The binder covered a patch of 50S ribosomal protein L18e, from a Candidatus Bathyarchaeota archaeon, where helices, strands and loops together presented both charged and nonpolar side chains. The starting design was a minibinder of 93 residues.

Target sequence: MSRSPELRSRAARKVLLAVEESAKHSRFWKSVEEILSKSRSRRAEVNIGKIARLTKPGDKIVVPGKVLGGGSIKHAVTVAALSFSSTALNKLRAAGCNVMQIDEFAKVEPKGSGVKIIV

Starting binder sequence: DLAEEIMSLIKKMEELKDKKGAEGEFRKLFYRVLRLLREIERSGDESIDTLRRFYYRFRSLYDEYAYKGKKREARYLEVLIEVAIIIIVKRQQ

Co-folded model of the target and the binder:
């Protein structure tokens, strides 16, 4: 059973607030903020196959939206997103990836140096 | 030094991922790492880049243990992740 709309709305607001704070001092986070401020229906939906094609082992990426389970990945990356399908989460973890939400990642990497945006 | 000791303990935690009945051994390692993190927090000795390295190693272990269904160990790792984040955030203030 999915969470109530209020909880998902609150969670998304928490992520946007964290990104807005980092965006004050980071061009990377400003770019993420601009993408996330679009309508929720227009946020990124990115399959792990695309992540695999655009990354090398050890890369850190932000997906400003949802990560979906299509395709495969055989190398370890750090992936921060708004959400992950259960299939995506399983495949990413099986490949040795680090998986977290954007708000946690913004606390650890407030400048976003070397981080890629994948949409 | 403290960073070397933490990295050694993390390696020991990684070695336990496929060992049955290792919860007690893991718990002992958890408390040793937590003590060293608290020491780093008080002293300010390690760089923020080193603290980020600890965070990523804890996150990697957490994802691995969660994937294997080892929930008790994953909960200990959640604590280490949270402590690492708190220290990193304080260093940025």
């Amino acid at each position: 059973m999915s969470r109530s709309p209020e909880l998902r709305s609150r969670a998304a607001r928490k992520v946007l607030l964290a990104v807005e704070e980092s965006a004050k001092h980071s061009r990377f986070w400003k770019s993420v903020e601009e993408i996330l401020s679009k309508s929720r229906s227009r946020r990124a939906e990115v399959n792990i196959g695309k992540i695999a094609r655009l990354t090398k082992p050890g890369d850190k990426i932000v997906v400003p939206g949802k990560v979906l389970g299509g395709g495969s990945i055989k190398h370890a990356v750090t992936v921060a997103a708004l959400s992950f399908s259960s299939t995506a989460l399983n495949k990413l973890r099986a490949a040795g990836c680090n998986v977290m939400q954007i708000d946690e990642f913004a606390k650890v990497e407030p400048k976003g140096s070397g981080v890629k945006i994948i949409v | 030094d403290l960073a070397e000791e933490i990295m050694s303990l993390i390696k020991k935690m990684e070695e336990l991922k496929d060992k049955k009945g290792a919860e007690g051994e893991f718990r002992k390692l958890f408390y040793r790492v937590l003590r060293l993190l608290r020491e780093i927090e008080r002293s300010g000795d390690e760089s923020i880049d080193t603290l980020r390295r600890f965070y990523y190693r804890f996150r990697s272990l957490y994802d691995e243990y969660a994937y294997k269904g080892k929930k008790r160990e994953a909960r200990y790792l959640e604590v280490l992740i949270e402590v690492a984040i708190i220290i990193i955030v304080k260093r940025q203030q």

At each step, a script introduced changes into the best binder so far, called the parent sequence, and the variant was compared with that parent. All structures and binding outcomes described here were computed, not measured.

## Step 1: Positions 63, 89 and 92

Asp63Pro, Val89Ile and Gln92Ala together ranked far lower than the starting design. Asp63, in binder helix 3, had formed a salt bridge with target Arg93 and a hydrogen bond to the backbone of target Val99. In helix 4, Val89 had grazed target Lys107, while Gln92 had bonded to that lysine's backbone and rested against target Pro110. The variant could not be placed reliably. Proline may have distorted helix 3, although its effect was not isolated.

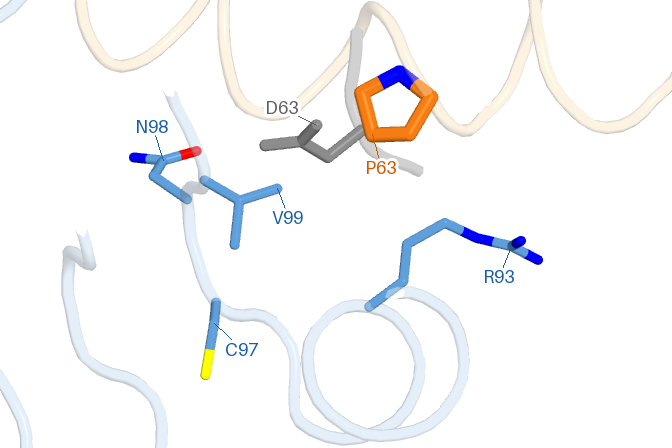
Asp63Pro near target Arg93 and Val99, with the old side chain in gray, the new one in orange and target residues in blue. The close-ups each come from a single predicted structure, whose polar contacts are dashed; the description keeps to bonds found in a majority of the models.

## Step 2: Position 52

Arg52Lys was predicted to improve binding and entered the parent sequence. In helix 3, the arginine had formed a salt bridge with target Glu109 and a hydrogen bond to the backbone of target Val108. Lysine gave up the hydrogen bond but kept the bridge and lay against both residues, suggesting that its slimmer side chain fitted better.

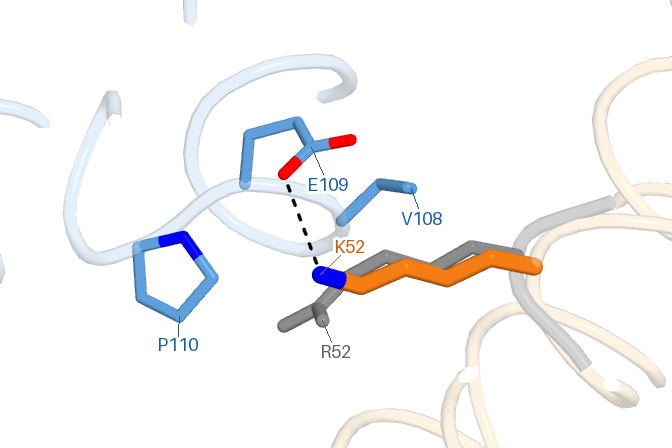
Arg52Lys beside target Val108, Glu109 and Pro110.

## Step 3: Positions 62, 67 and 85

With Tyr62Ile, Tyr67Asp and Ile85Lys, the modelled interaction became much weaker. Position 62 lost its slight contact with target Arg93, and Asp67 did not reproduce the tyrosine's packing against target Arg93 and Ala94. In helix 4, Lys85 gained a salt bridge with target Glu104 but left target Lys107. The new bridge apparently could not offset the losses, which extended to binder Tyr56, Arg59 and Asp63.

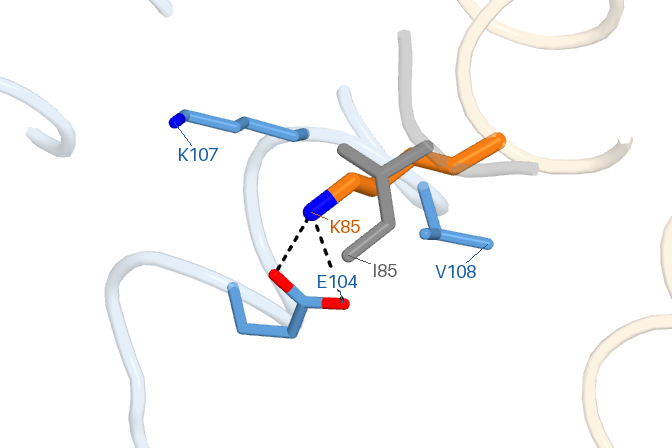
Ile85Lys beside target Glu104, Lys107 and Val108.

## Step 4: Positions 52, 66 and 81

Lys52Pro, Ala66Ser and Ile81Val were predicted to impair binding severely. Proline lost the lysine's contacts with target Val108 and Glu109, whereas positions 66 and 81 still brushed target Arg93 and Glu104, respectively. The proline, which removed a charge and suits helices poorly, was the likeliest cause.

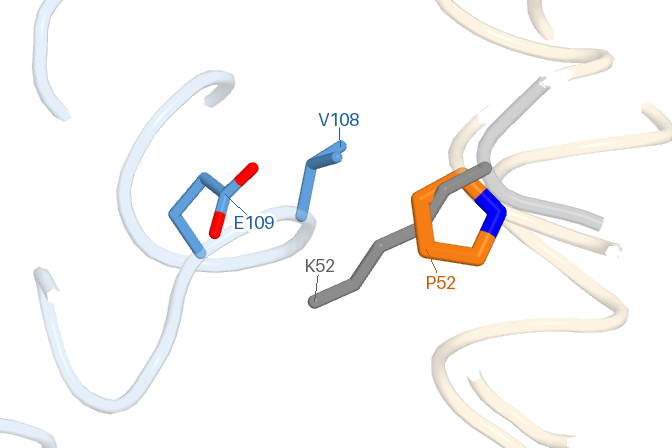
Lys52Pro with target Val108 and Glu109.

## Step 5: Position 63

Asp63Asn ranked higher and was carried forward. Asparagine stayed against target Arg93 without the salt bridge, and hydrogen-bonded to target Asn98 and the Cys97 backbone instead of the Val99 backbone. Binder Arg59 also lost a bond to target Val99. An amide can both donate and accept hydrogen bonds, which may have suited this stretch of target backbone.

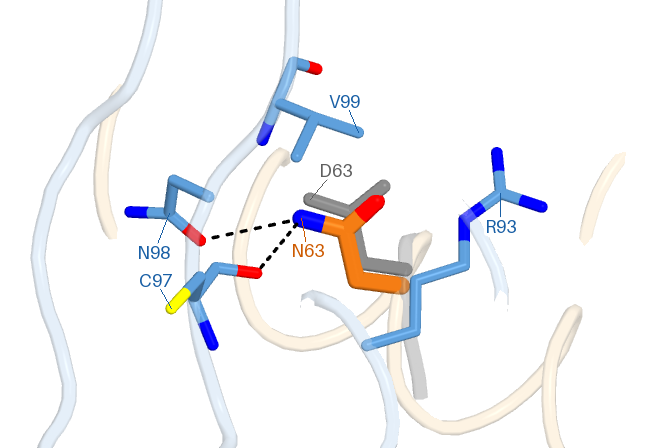
Asp63Asn among target Arg93, Cys97, Asn98 and Val99.

## Step 6: Position 56

Tyr56Arg greatly weakened the modelled interaction. The tyrosine, in helix 3, had lain against target Lys60 and Val108 and hydrogen-bonded to target Glu109. Arginine made only a backbone hydrogen bond to target Asn98, and contacts shifted elsewhere. Loss of the ring's packing was a plausible explanation.

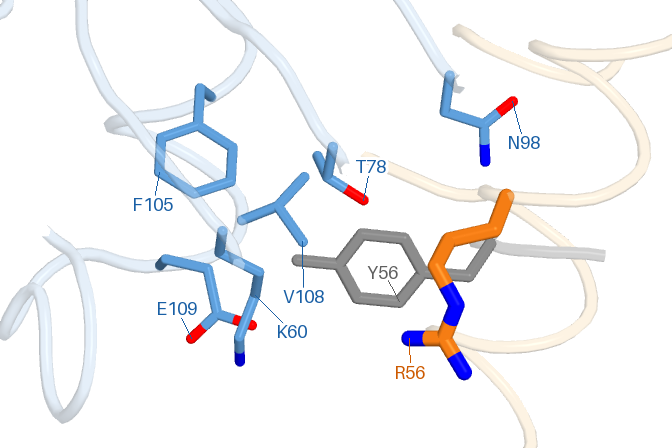
Tyr56Arg with target Lys60, Asn98, Val108 and Glu109.

## Step 7: Position 81

The Ile81Leu variant ranked lower than its parent. Isoleucine, in helix 4, had only just reached target Glu104, and leucine made no consistent contact. So small a difference did not clearly explain the result.

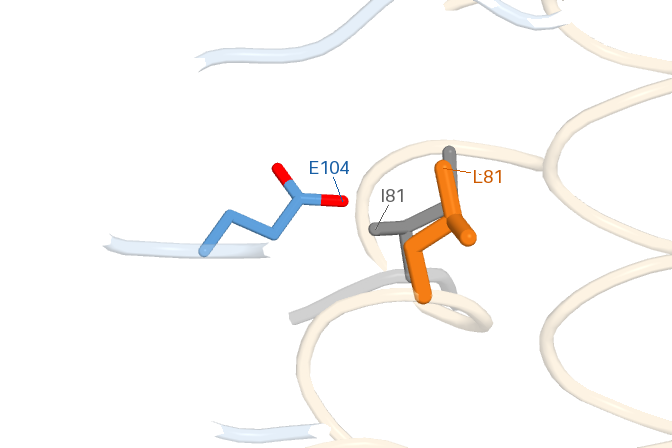
Ile81Leu near target Glu104.

## Step 8: Positions 55, 63 and 66

Combining Tyr55His, Asn63His and Ala66Asp sharply impaired predicted binding. Tyr55 had spanned target Met100, Glu104 and Val108, hydrogen-bonding to the glutamate, but histidine reached only the valine. His63 engaged target Val99 in place of Arg93, Cys97 and Asn98. Although Asp66 formed a salt bridge with target Arg93, binder Tyr67 lost its hold on target Arg93 and Ala94, so the cost may have been spread along helix 3.

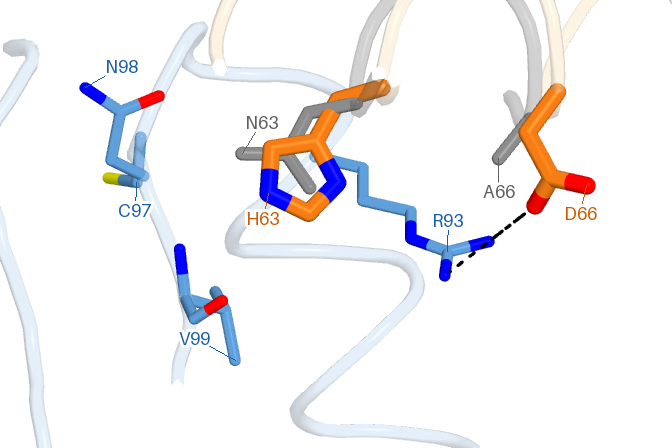
Asn63His and Ala66Asp near target Arg93 and Val99.

## Step 9: Positions 64, 82 and 85

Glu64Gln, Glu82Gln and Ile85Val strengthened the modelled interaction, and all were retained. Positions 64 and 82 had no persistent target contact before or after. The smaller Val85 still met target Lys107 but no longer Glu104, and binder Asn63 lost its bond to target Cys97. These contacts did not explain the gain, although removing negative charge might have eased repulsion from target Glu104.

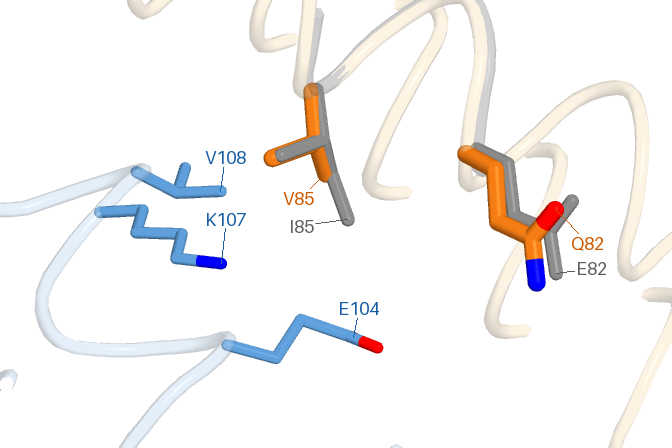
Ile85Val and Glu82Gln with target Glu104, Lys107 and Val108.

## Step 10: Positions 55, 60 and 63

A variant carrying Tyr55His, Ser60Leu and Asn63Trp ranked far lower. His55 again lacked the tyrosine's contacts with target Met100 and Glu104. Leu60 kept the backbone bond to target Asn98 and reached target Gly96, while Trp63 lay against target Val99 but lost Arg93. Both the shorter ring at 55 and the bulk at 63 could have contributed.

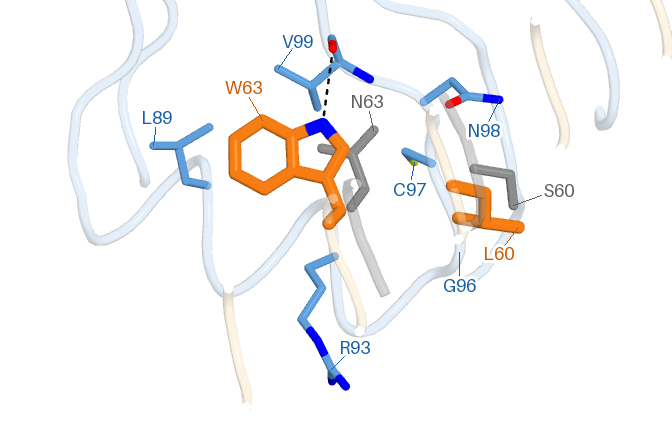
Asn63Trp and Ser60Leu with target Arg93, Gly96, Asn98 and Val99.

## Step 11: Positions 55, 59 and 67

Predicted binding fell steeply with Tyr55Arg, Arg59His and Tyr67Trp. In the parent sequence, Tyr55 and Arg59 had converged on target Met100 and Glu104, with Arg59 supplying a salt bridge, while Tyr67 had covered target Asn90, Arg93 and Ala94. No dependable arrangement of the complex emerged, and the individual effects could not be separated.

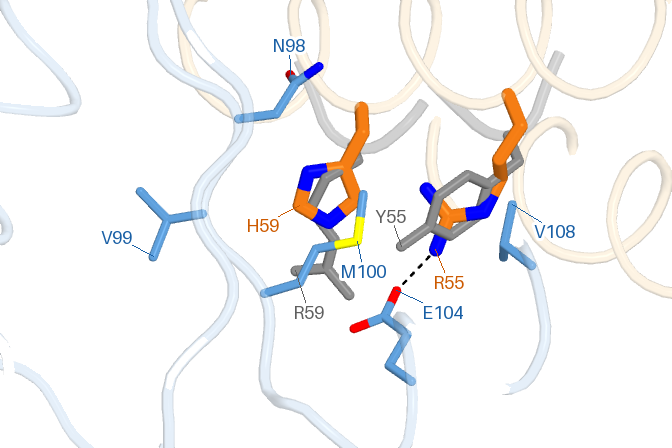
Arg59His and Tyr55Arg near target Met100, Glu104 and Val108.

## Step 12: Position 56

Tyr56Asn made the modelled interaction much weaker. Asparagine merely brushed target Asn98, abandoning target Lys60, Val108 and Glu109, and binder Lys52 and Tyr55 also lost some packing. Together with step 6, this suggested that polar groups alone could not replace the aromatic ring.

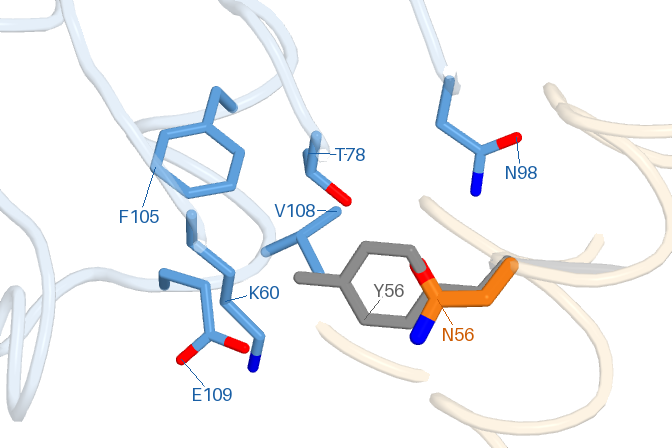
Tyr56Asn among target Lys60, Asn98, Val108 and Glu109.

## Step 13: Positions 12, 60 and 81

Lys12Glu, Ser60Asn and Ile81Val ranked higher, giving a new parent sequence. Their own contacts were unchanged: position 12, in helix 1, stayed off the target, 60 kept its backbone bond to target Asn98, and 81 grazed target Glu104. Elsewhere, binder Asn63 gained a hydrogen bond to target Asn98, as did binder Gln64 to the backbone of target Arg93. These bonds may have outweighed a new close approach between the like charges of binder Glu78 and target Glu104, but no single change could be credited.

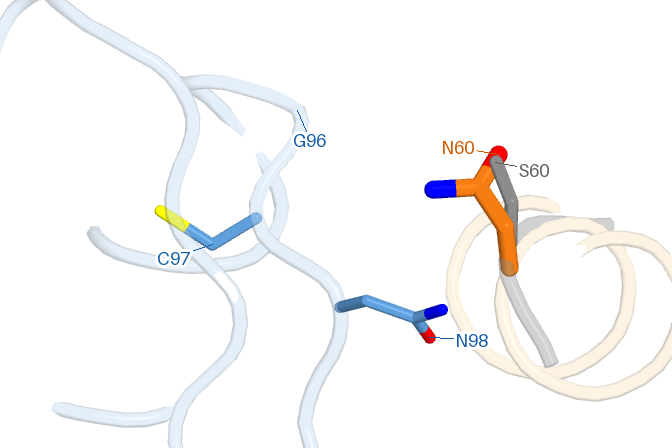
Ser60Asn beside target Gly96, Cys97 and Asn98.

## Step 14: Position 59

Arg59Gln was predicted to impair binding. Glutamine preserved the packing against target Asn98 and Met100 but replaced the salt bridge to target Glu104 with a hydrogen bond. Binder Tyr56 and Asn63 also lost contacts, although Asn60 gained a bond to target Asn98. The positive charge therefore appeared useful.

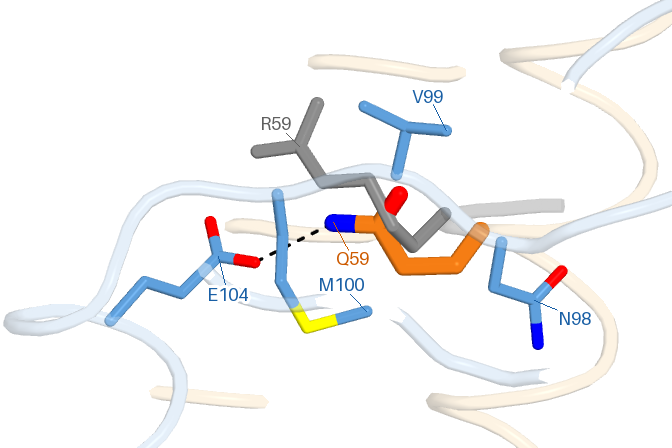
Arg59Gln with target Asn98, Met100 and Glu104.

## Step 15: Positions 55, 62 and 85

Tyr55Ile, Tyr62Gln and Val85Ala ranked far below the parent sequence. Like histidine before it, Ile55 retained only target Val108. Ala85 scarcely reached target Lys107, and position 62 remained marginal to target Arg93. Binder Lys52 and Asn63 lost contacts too, consistent with smaller side chains loosening the interface.

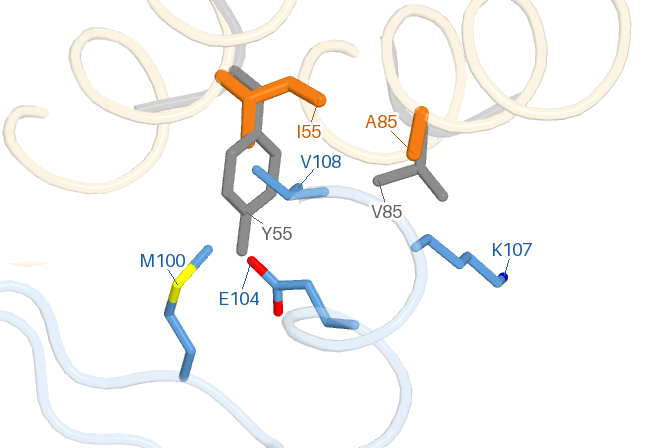
Tyr55Ile and Val85Ala with target Met100, Glu104, Lys107 and Val108.

## Step 16: Position 62

On its own, Tyr62Ile weakened the modelled interaction. The light contact with target Arg93 disappeared, binder Tyr56 lost contacts with target Asn98 and Val108, and binder Asn63 traded its bond to target Asn98 for the Cys97 backbone. Tyr62 may thus have helped indirectly, by positioning helix 3.

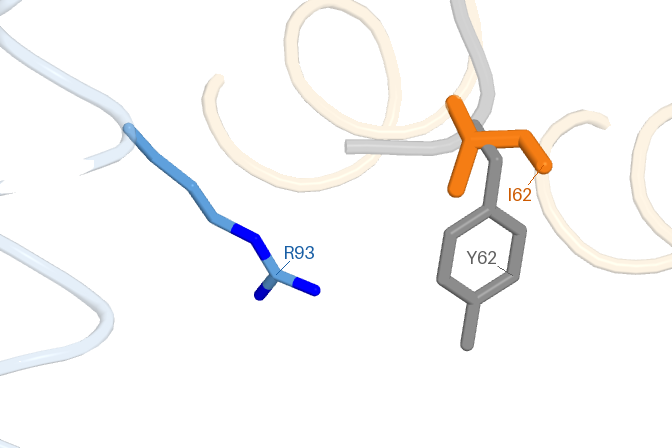
Tyr62Ile near target Arg93.

## Step 17: Position 60

Asn60Tyr left predicted binding essentially unchanged and was not adopted. Tyrosine added packing against target Gly96 and kept the backbone bond to target Asn98. That bond had also persisted with serine and leucine, suggesting little dependence on the side chain.

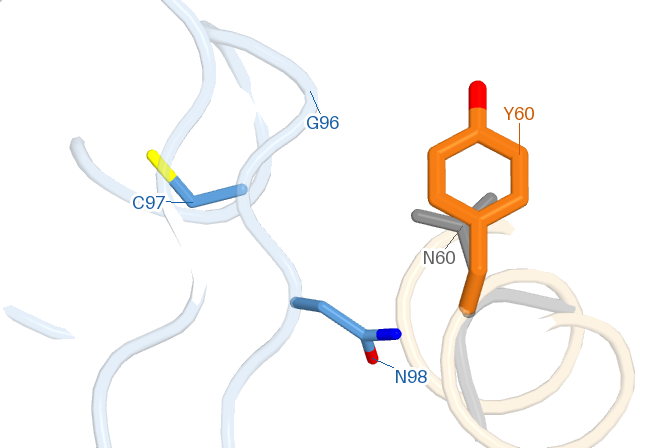
Asn60Tyr beside target Gly96, Cys97 and Asn98.

## Step 18: Position 52

Lys52Glu ranked far lower, and the binder could no longer be placed with confidence. Lysine had rested on target Val108 and paired with target Glu109, so reversing its charge probably turned attraction into repulsion.

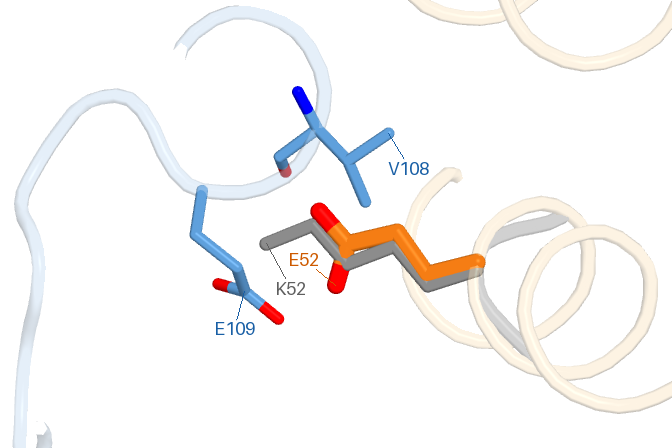
Lys52Glu, superimposed on the parent's pose, with target Val108 and Glu109.

## The resulting design

The best design was that of step 13, which ranked far above the start and had a confidently predicted interface. It carried Lys12Glu, Arg52Lys, Ser60Asn, Asp63Asn, Glu64Gln, Ile81Val, Glu82Gln and Ile85Val.

Final binder sequence: DLAEEIMSLIKEMEELKDKKGAEGEFRKLFYRVLRLLREIERSGDESIDTLKRFYYRFRNLYNQYAYKGKKREARYLEVLVQVAVIIIVKRQQ

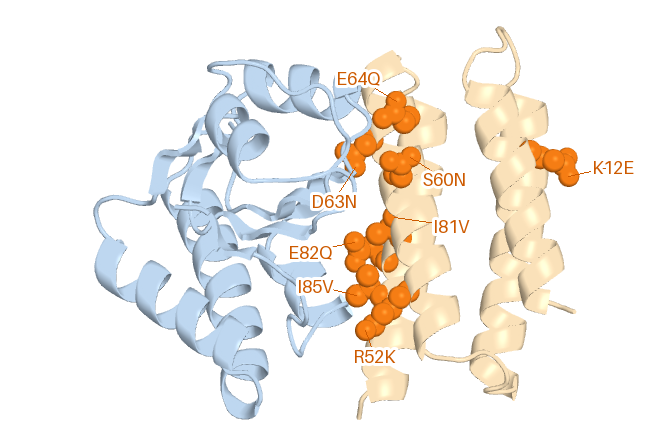
The whole final complex, with the target in pale blue, the binder in pale orange and side chains that differ from the start as orange spheres.

The predictions favored an interface carried mainly by binder helix 3. Single changes supported lysine at 52 and arginine at 59, opposite target Glu109 and Glu104, respectively. They also supported tyrosine at 56, against target Lys60, Phe105 and Val108, and a small neutral amide at 63, bonding to target Arg93, Asn98 and Val99. Tyrosines also appeared preferable at 55, across target Met100, Glu104 and Val108, and at 67, over target Asn90, Arg93 and Ala94, although that evidence came only from combined changes.

Helix 4 completed the interface with aliphatic side chains, Val85 and Val89 against target Lys107 and Ile88 against target Val108. In the final model, its Gln82 and Gln92 hydrogen-bonded to target Glu104 and the Lys107 backbone, respectively. At the margins, position 60 tolerated asparagine or tyrosine, whereas isoleucine at 62 and leucine at 81 were disfavored. Above all, the predictions argued against a negative charge at 52, against replacing the tyrosines that covered the target and, less directly, against proline in helix 3.